# Nanobody substitutions against the REM-1 domain of Candida albicans protein kinase C-like 1

The surface this nanobody covered was a helical face of the REM-1 domain of Candida albicans protein kinase C-like 1, where two neighbouring isoleucines lay among a lysine, glutamines and serines.

Target: STSQPSQQQNPEQVVNDIRQKIEKERKIIQGFNDVKRNTNNPEVIQKWKSKIIESQSMIDYYQETMNKLTRQMQR

Starting nanobody: EVQLVESGGGLVQAGGSLRLSCAASGFTFSSYDMGWYRQAPGKQRVVVASINTGGIASYPDSVKGRFTISRDNAKNTVYLQMNSLKPEDTAVYYCAKIDFSGQPFTIHWGQGTQVTVSS

Backbone model:
């Protein structure tokens, strides 16, 4: 990409982008139920458990970031 | 009711080793997956090891080969052996009880223990 980052961002757009990232991570977590129903292979199950653990950590981080931005917007 | 108490943290030189312990109480230990997470200042809390009820472990690439999680169901204790420590491993390390039965799944955290790796 040749674009330079903007010096100013619309805070509501930044919050909405974070919400979209949270939703993407939630879909990864939701996919674990399909894995549990469709396989008995313990290695596959453990790999998916590792993946959803990482996704929950990302959600927690994004949520904290969004909370900080929302406080800044309220002053 | 659920209690997770970490110990074994401290200051260690790069290349060194530490063994963390987590004493668990208030739940049926053998029925739950367990994990270790870490959080460096200004960074997100991330998993560095997990272990299922049958003893199968998983690690992210950043610690694979250096960290080993194990559990002792008779002692209600989970361990993290950390070898070949690097300054980037400096963080507060948290024991975690991981309950995959719900949606969303839930994690209960310990209080954390500080690990500081000096160069």
């Amino acid at each position: 990409s040749t674009s330079q980052p903007s010096q100013q961002q619309n805070p509501e757009q930044v919050v909405n982008d974070i919400r979209q990232k949270i939703e993407k991570e939630r879909k990864i977590i939701q996919g674990f139920n399909d894995v549990k129903r469709n396989t008995n292979n313990p290695e596959v199950i453990q790999k998916w458990k590792s993946k959803i653990i990482e996704s929950q950590s990302m959600i927690d981080y994004y949520q904290e970031t969004m909370n900080k931005l929302t406080r800044q917007m309220q002053r | 009711e659920v209690q997770l108490v970490e110990s074994g943290g401290g200051l260690v030189q790069a290349g060194g080793s530490l063994r963390l312990s987590c004493a668990a109480s208030g739940f049926t230990f053998s029925s739950y997956d367990m994990g270790w997470y870490r959080q460096a200042p200004g960074k997100q809390r991330v998993v560095v090891a997990s272990i299922n009820t049958g003893g199968i472990a998983s690690y992210p690439d950043s610690v694979k080969g250096r960290f080993t999680i194990s559990r002792d169901n008779a002692k209600n204790t989970v361990y993290l052996q950390m070898n070949s420590l690097k300054p980037e491993d400096t963080a507060v390390y948290y024991c975690a009880k991981i309950d995959f039965s719900g949606q969303p799944f839930t994690i209960h955290w310990g209080q954390g223990t500080q690990v500081t790796v000096s160069s």

All structures and outcomes here were computed, so experiments might show something different. Numbering runs sequentially along each chain and follows no antibody scheme. Every substitution was made in the binder, on the best design so far, called the template.

1. F100A and F105S removed two aromatic rings from CDR3. Both had rested on target I52 and I53, with F100 also reaching target K49 and F105 target Q56. The predicted effect was to reduce binding. No reliable pose emerged, probably because hydrophobic cover was lost, though the two substitutions were not tested separately.

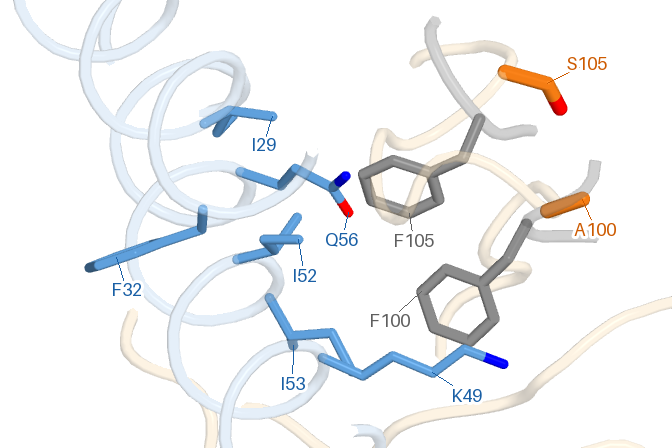
F100A and F105S near target K49, I52, I53 and Q56, with old side chains gray, new ones orange and target residues blue. These views use one predicted model apiece and draw its polar contacts as dashes; only those that persist from model to model count as bonds in the text.

2. A57Q lengthened a CDR2 residue that only grazed target Q46. The modelled grip was no tighter or looser than before, and the template stayed. The glutamine found no steady partner, which suggested a position outside the working interface.

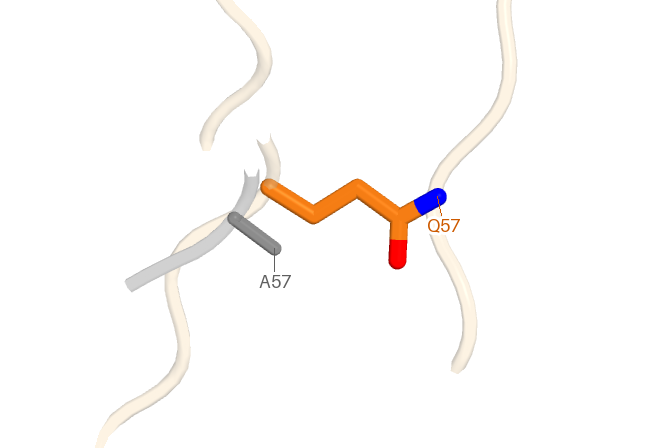
A57Q, with no target residue close enough to be drawn.

3. D33R reversed the charge of a CDR1 residue that lay against target K49 and formed a salt bridge with it. This was expected to lower affinity. The binder could not be placed with confidence, plausibly because two positive charges now faced each other.

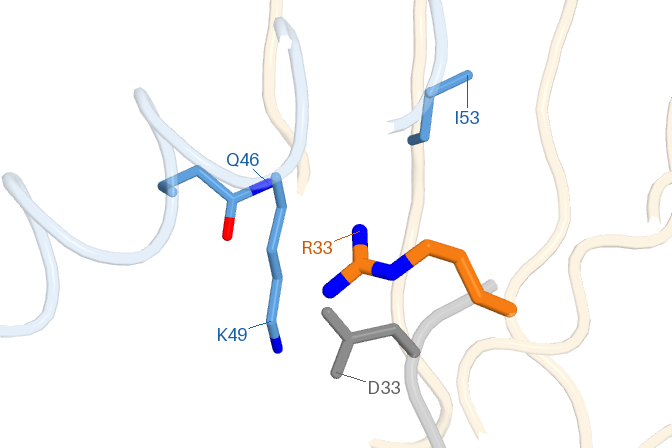
D33R near target Q46, K49 and I53.

4. I56S put a small polar residue in CDR2, where isoleucine had leaned on target P42 and Q46. It did essentially nothing to predicted binding and was not kept. Serine only brushed Q46, while the binder's F100 backbone gained a hydrogen bond to target K36. The isoleucine's packing seemed dispensable in this template.

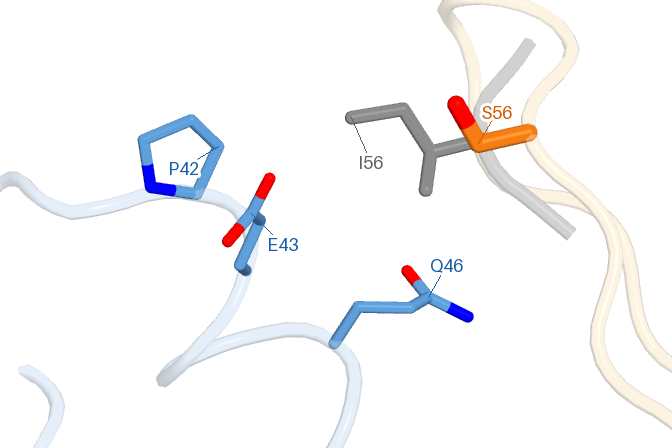
I56S near target P42, E43 and Q46.

5. D33Y swapped the acidic partner of target K49 for a neutral aromatic ring. The computed grip was looser than before. There was no dependable pose to inspect, but losing the charge pair was a likely cause, perhaps along with the added bulk.

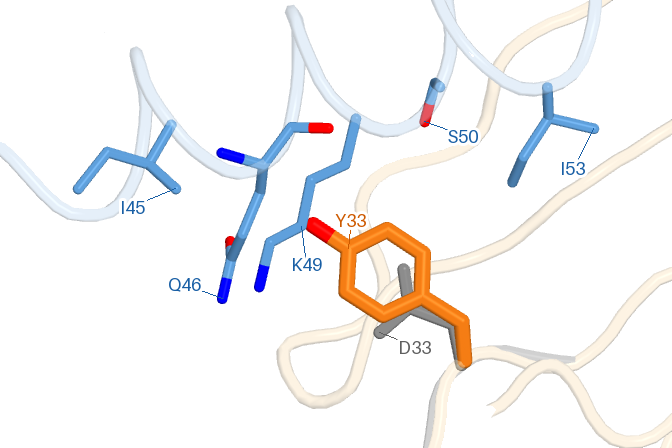
D33Y near target Q46, K49 and I53, with the old binder laid onto the new pose.

6. S50H enlarged a CDR2 serine that hydrogen-bonded to target Q46. It was expected to raise affinity, and this variant became the template. Histidine kept the bond and also pressed against target K49 and I53, apparently filling space that serine left open. The binder's I56 backbone gained a hydrogen bond to Q46, while its framework Y37 lost contact with I53.

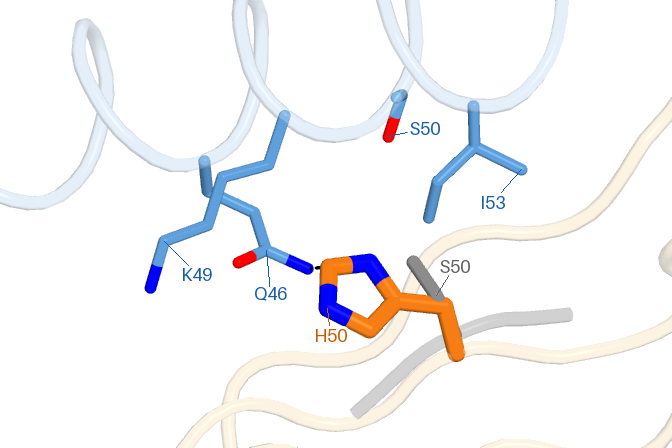
S50H in the binder, near target Q46, K49, S50 and I53.

7. H50F replaced that histidine, bonded to target Q46 and lying on K49 and I53, with a nonpolar ring. Predicted binding was essentially unchanged, so histidine stayed. Phenylalanine contacted target Q46, K49, S50 and I53 without the hydrogen bond, suggesting that a ring of suitable size mattered more than the bond.

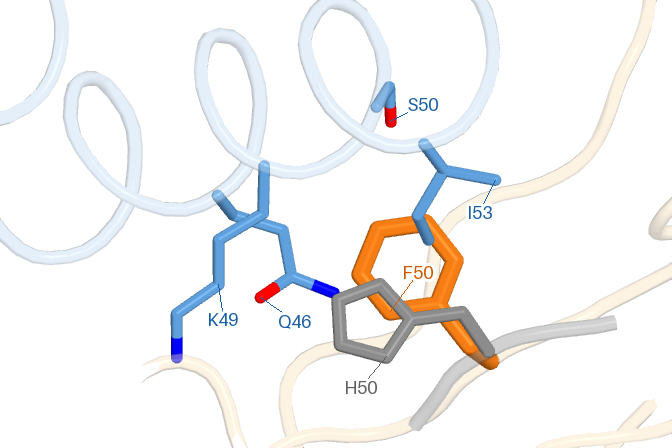
H50F near target Q46, K49, S50 and I53.

8. S58Y placed a large ring in CDR2, where serine had hydrogen-bonded to target Q46 and S50. The modelled hold on the target loosened. No trustworthy pose resulted, and tyrosine was probably too long to reproduce those close polar contacts.

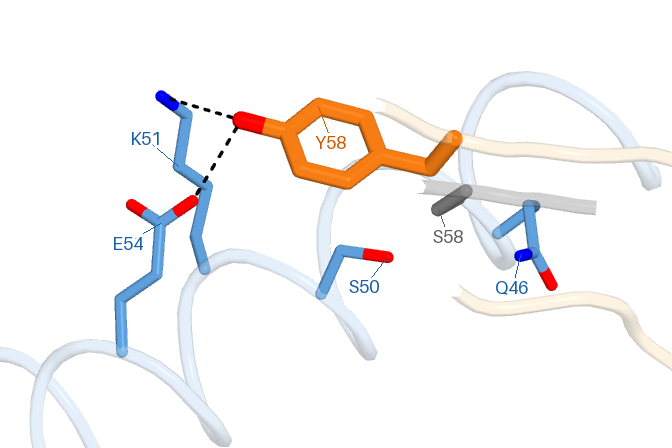
S58Y near target Q46, S50, K51 and E54.

9. I98L and Q103I came together in CDR3, where I98 had skimmed target I53 and Q103 had hydrogen-bonded to target N33. The pair was expected to raise affinity, and both entered the template. L98 now sat against I53, and I103 against N33. Better nonpolar fit may have been the reason, but neither substitution could be credited alone.

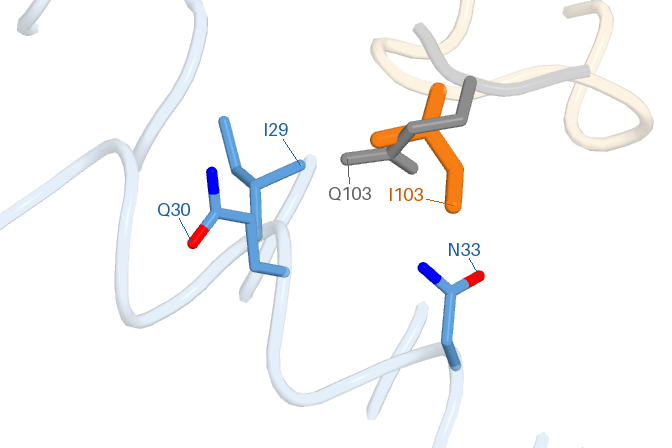
Q103I near target I29, Q30 and N33.

10. N52S shortened a CDR2 residue that lay against target Q46 and hydrogen-bonded to it. The predicted effect was to improve binding, and the substitution was carried forward. Serine hardly reached Q46, so the contacts did not explain the gain.

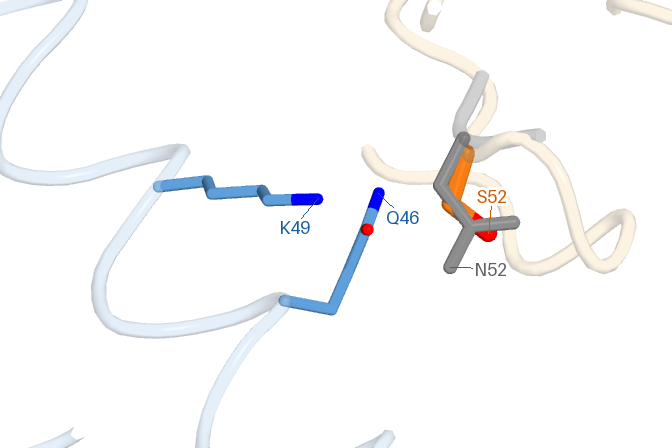
N52S near target Q46 and K49.

11. H50S and I56S trimmed two CDR2 residues: H50 had engaged target Q46, K49 and I53, and I56 target P42 and Q46. The computed grip was far looser. Both serines made only glancing contact, and binder S58 lost its hydrogen bond to Q46. Together the substitutions seemed to strip away most of the support around that glutamine.

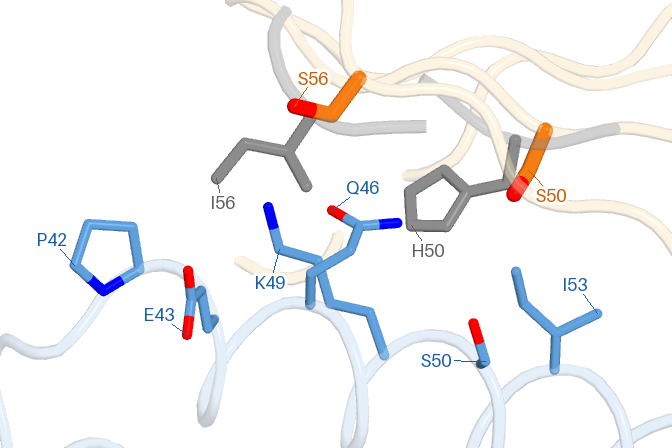
H50S and I56S near target P42, Q46, K49 and I53.

12. D33E kept the negative charge paired with target K49 but added a methylene. It was expected to lower affinity sharply. The salt bridge survived, yet binder H50 lost contact with K49, binder I56 left target P42, and binder S58 lost its bond to target Q46. The longer acid may have displaced CDR2, implying that length mattered as well as charge.

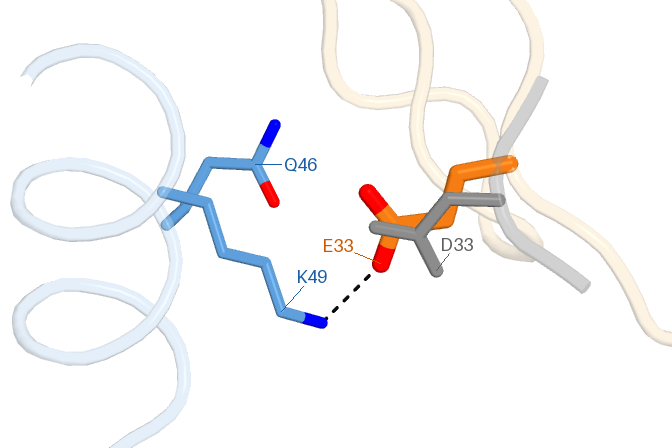
D33E near target Q46 and K49.

13. H50Y put tyrosine where histidine met target Q46, K49 and I53. It greatly reduced predicted binding, and no convincing pose was found. Since phenylalanine had been tolerated in an earlier template, the extra hydroxyl may have lacked room or a polar partner.

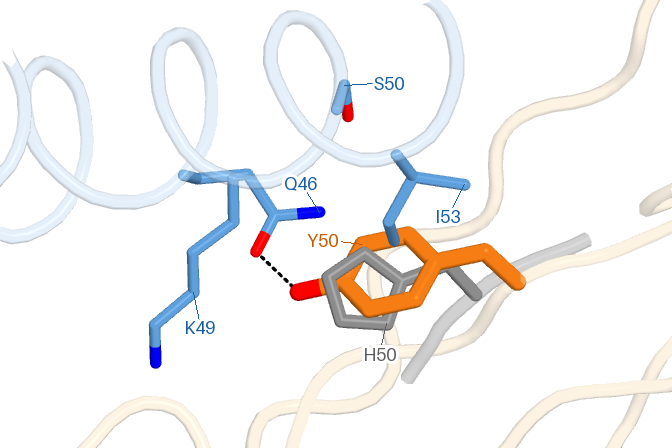
H50Y near target Q46, K49, S50 and I53.

14. A57S added a hydroxyl to the CDR2 alanine at the fringe of target Q46. The modelled grip was neither tighter nor looser, and alanine stayed. Serine likewise only grazed Q46, again consistent with a peripheral position.

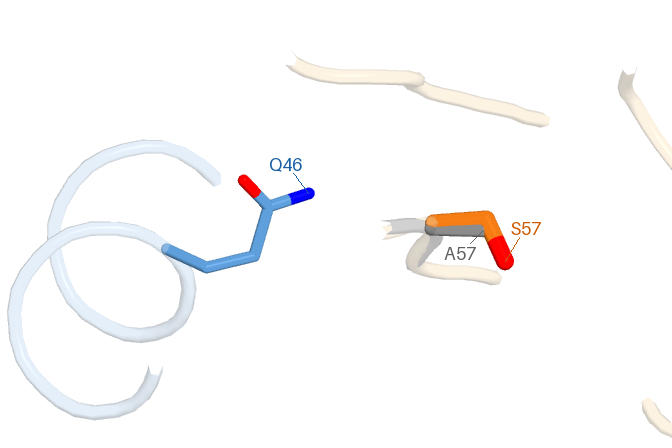
A57S near target Q46.

15. S52H and I103V changed two lightly engaged residues, the first in CDR2 near target Q46, the second in CDR3 near target I29, Q30 and N33. They were expected to lower affinity substantially. The binder adopted a different pose, with its H52 against target V14 and I18 and hydrogen-bonded to D17 and Y61, and its V103 just reaching target K24. Histidine may have crowded the original site, although neither substitution was isolated.

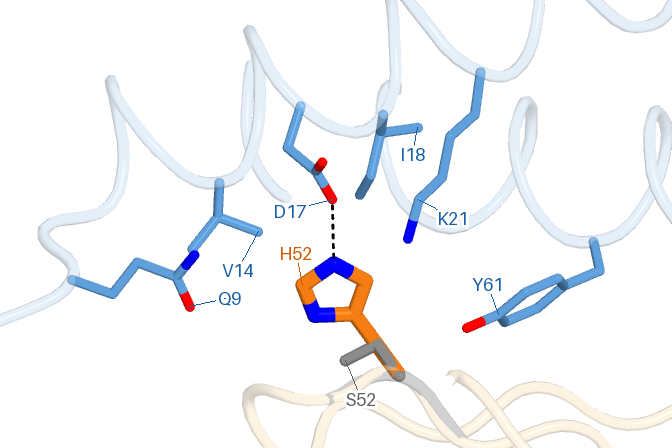
S52H near target V14, D17, I18 and Y61, with the old binder laid onto the new pose.

16. I103Y enlarged the CDR3 residue that brushed target I29, Q30 and N33. It did essentially nothing to predicted binding and was not adopted. Tyrosine lay on I29 and Q30 and hydrogen-bonded to Q30, so extra contact at this edge appeared to be worth little.

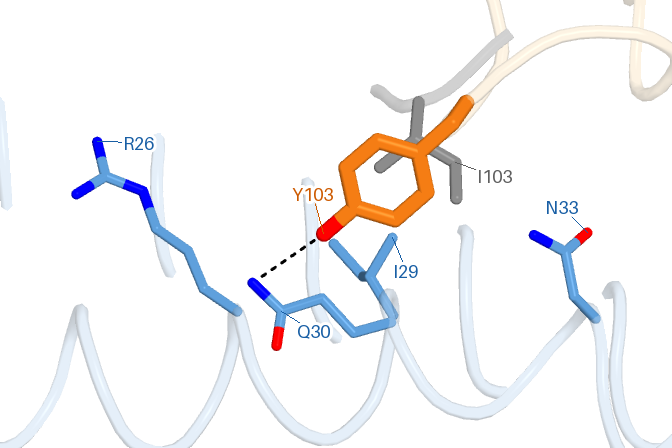
I103Y near target R26, I29, Q30 and N33.

17. H50S alone removed the ring that touched target Q46, K49 and I53. The computed grip was looser than before. Serine still bonded to Q46, but the ring's packing was gone, and binder I56 lost its contact with target P42 and its backbone bond to Q46. The drop was smaller than in step 11, suggesting that I56 contributed in this template despite seeming dispensable in step 4.

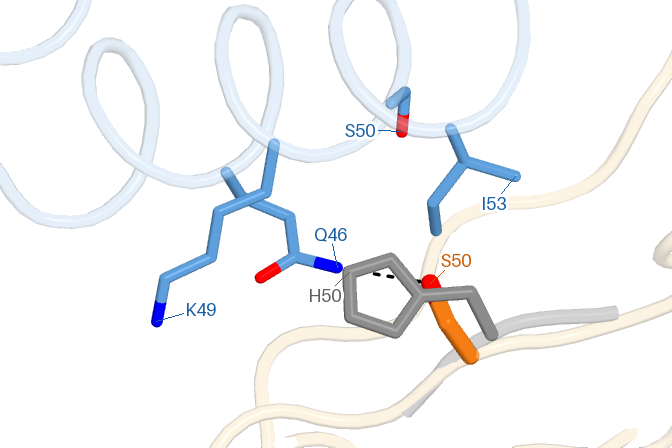
H50S near target Q46, K49, S50 and I53.

The best design was the template from step 10, carrying S50H, N52S, I98L and Q103I. It was predicted to bind far better than the starting nanobody, with moderate confidence in its modelled interface.

Final nanobody: EVQLVESGGGLVQAGGSLRLSCAASGFTFSSYDMGWYRQAPGKQRVVVAHISTGGIASYPDSVKGRFTISRDNAKNTVYLQMNSLKPEDTAVYYCAKLDFSGIPFTIHWGQGTQVTVSS

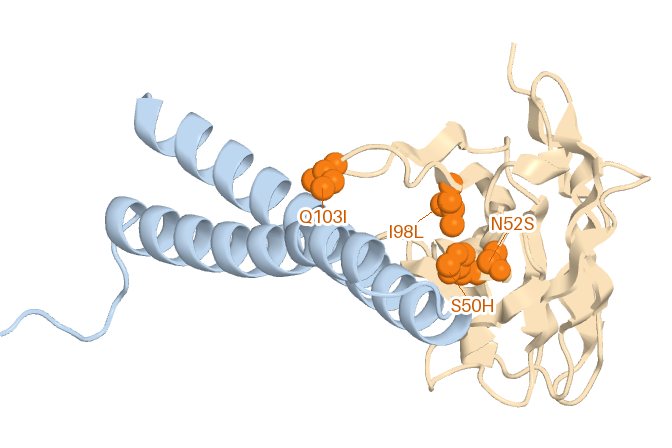
The final complex, with the target pale blue, the binder pale orange and side chains that differ from the start as orange spheres.

The predictions favored a binder that covered target I52 and I53 with hydrophobic side chains, paired a charge with target K49 and surrounded target Q46 with hydrogen bonds. On the binder, that meant phenylalanines at 100 and 105 (tested only together), aspartate at 33, histidine or phenylalanine at 50, and serine at 58, with isoleucine worth retaining at 56. They also favored serine at 52 and the combination of L98 and I103.

They disfavored arginine, tyrosine and even glutamate at binder position 33, serine or tyrosine at 50, tyrosine at 58, and H52 combined with V103. Changing position 57 or adding a ring at 103 brought no predicted gain.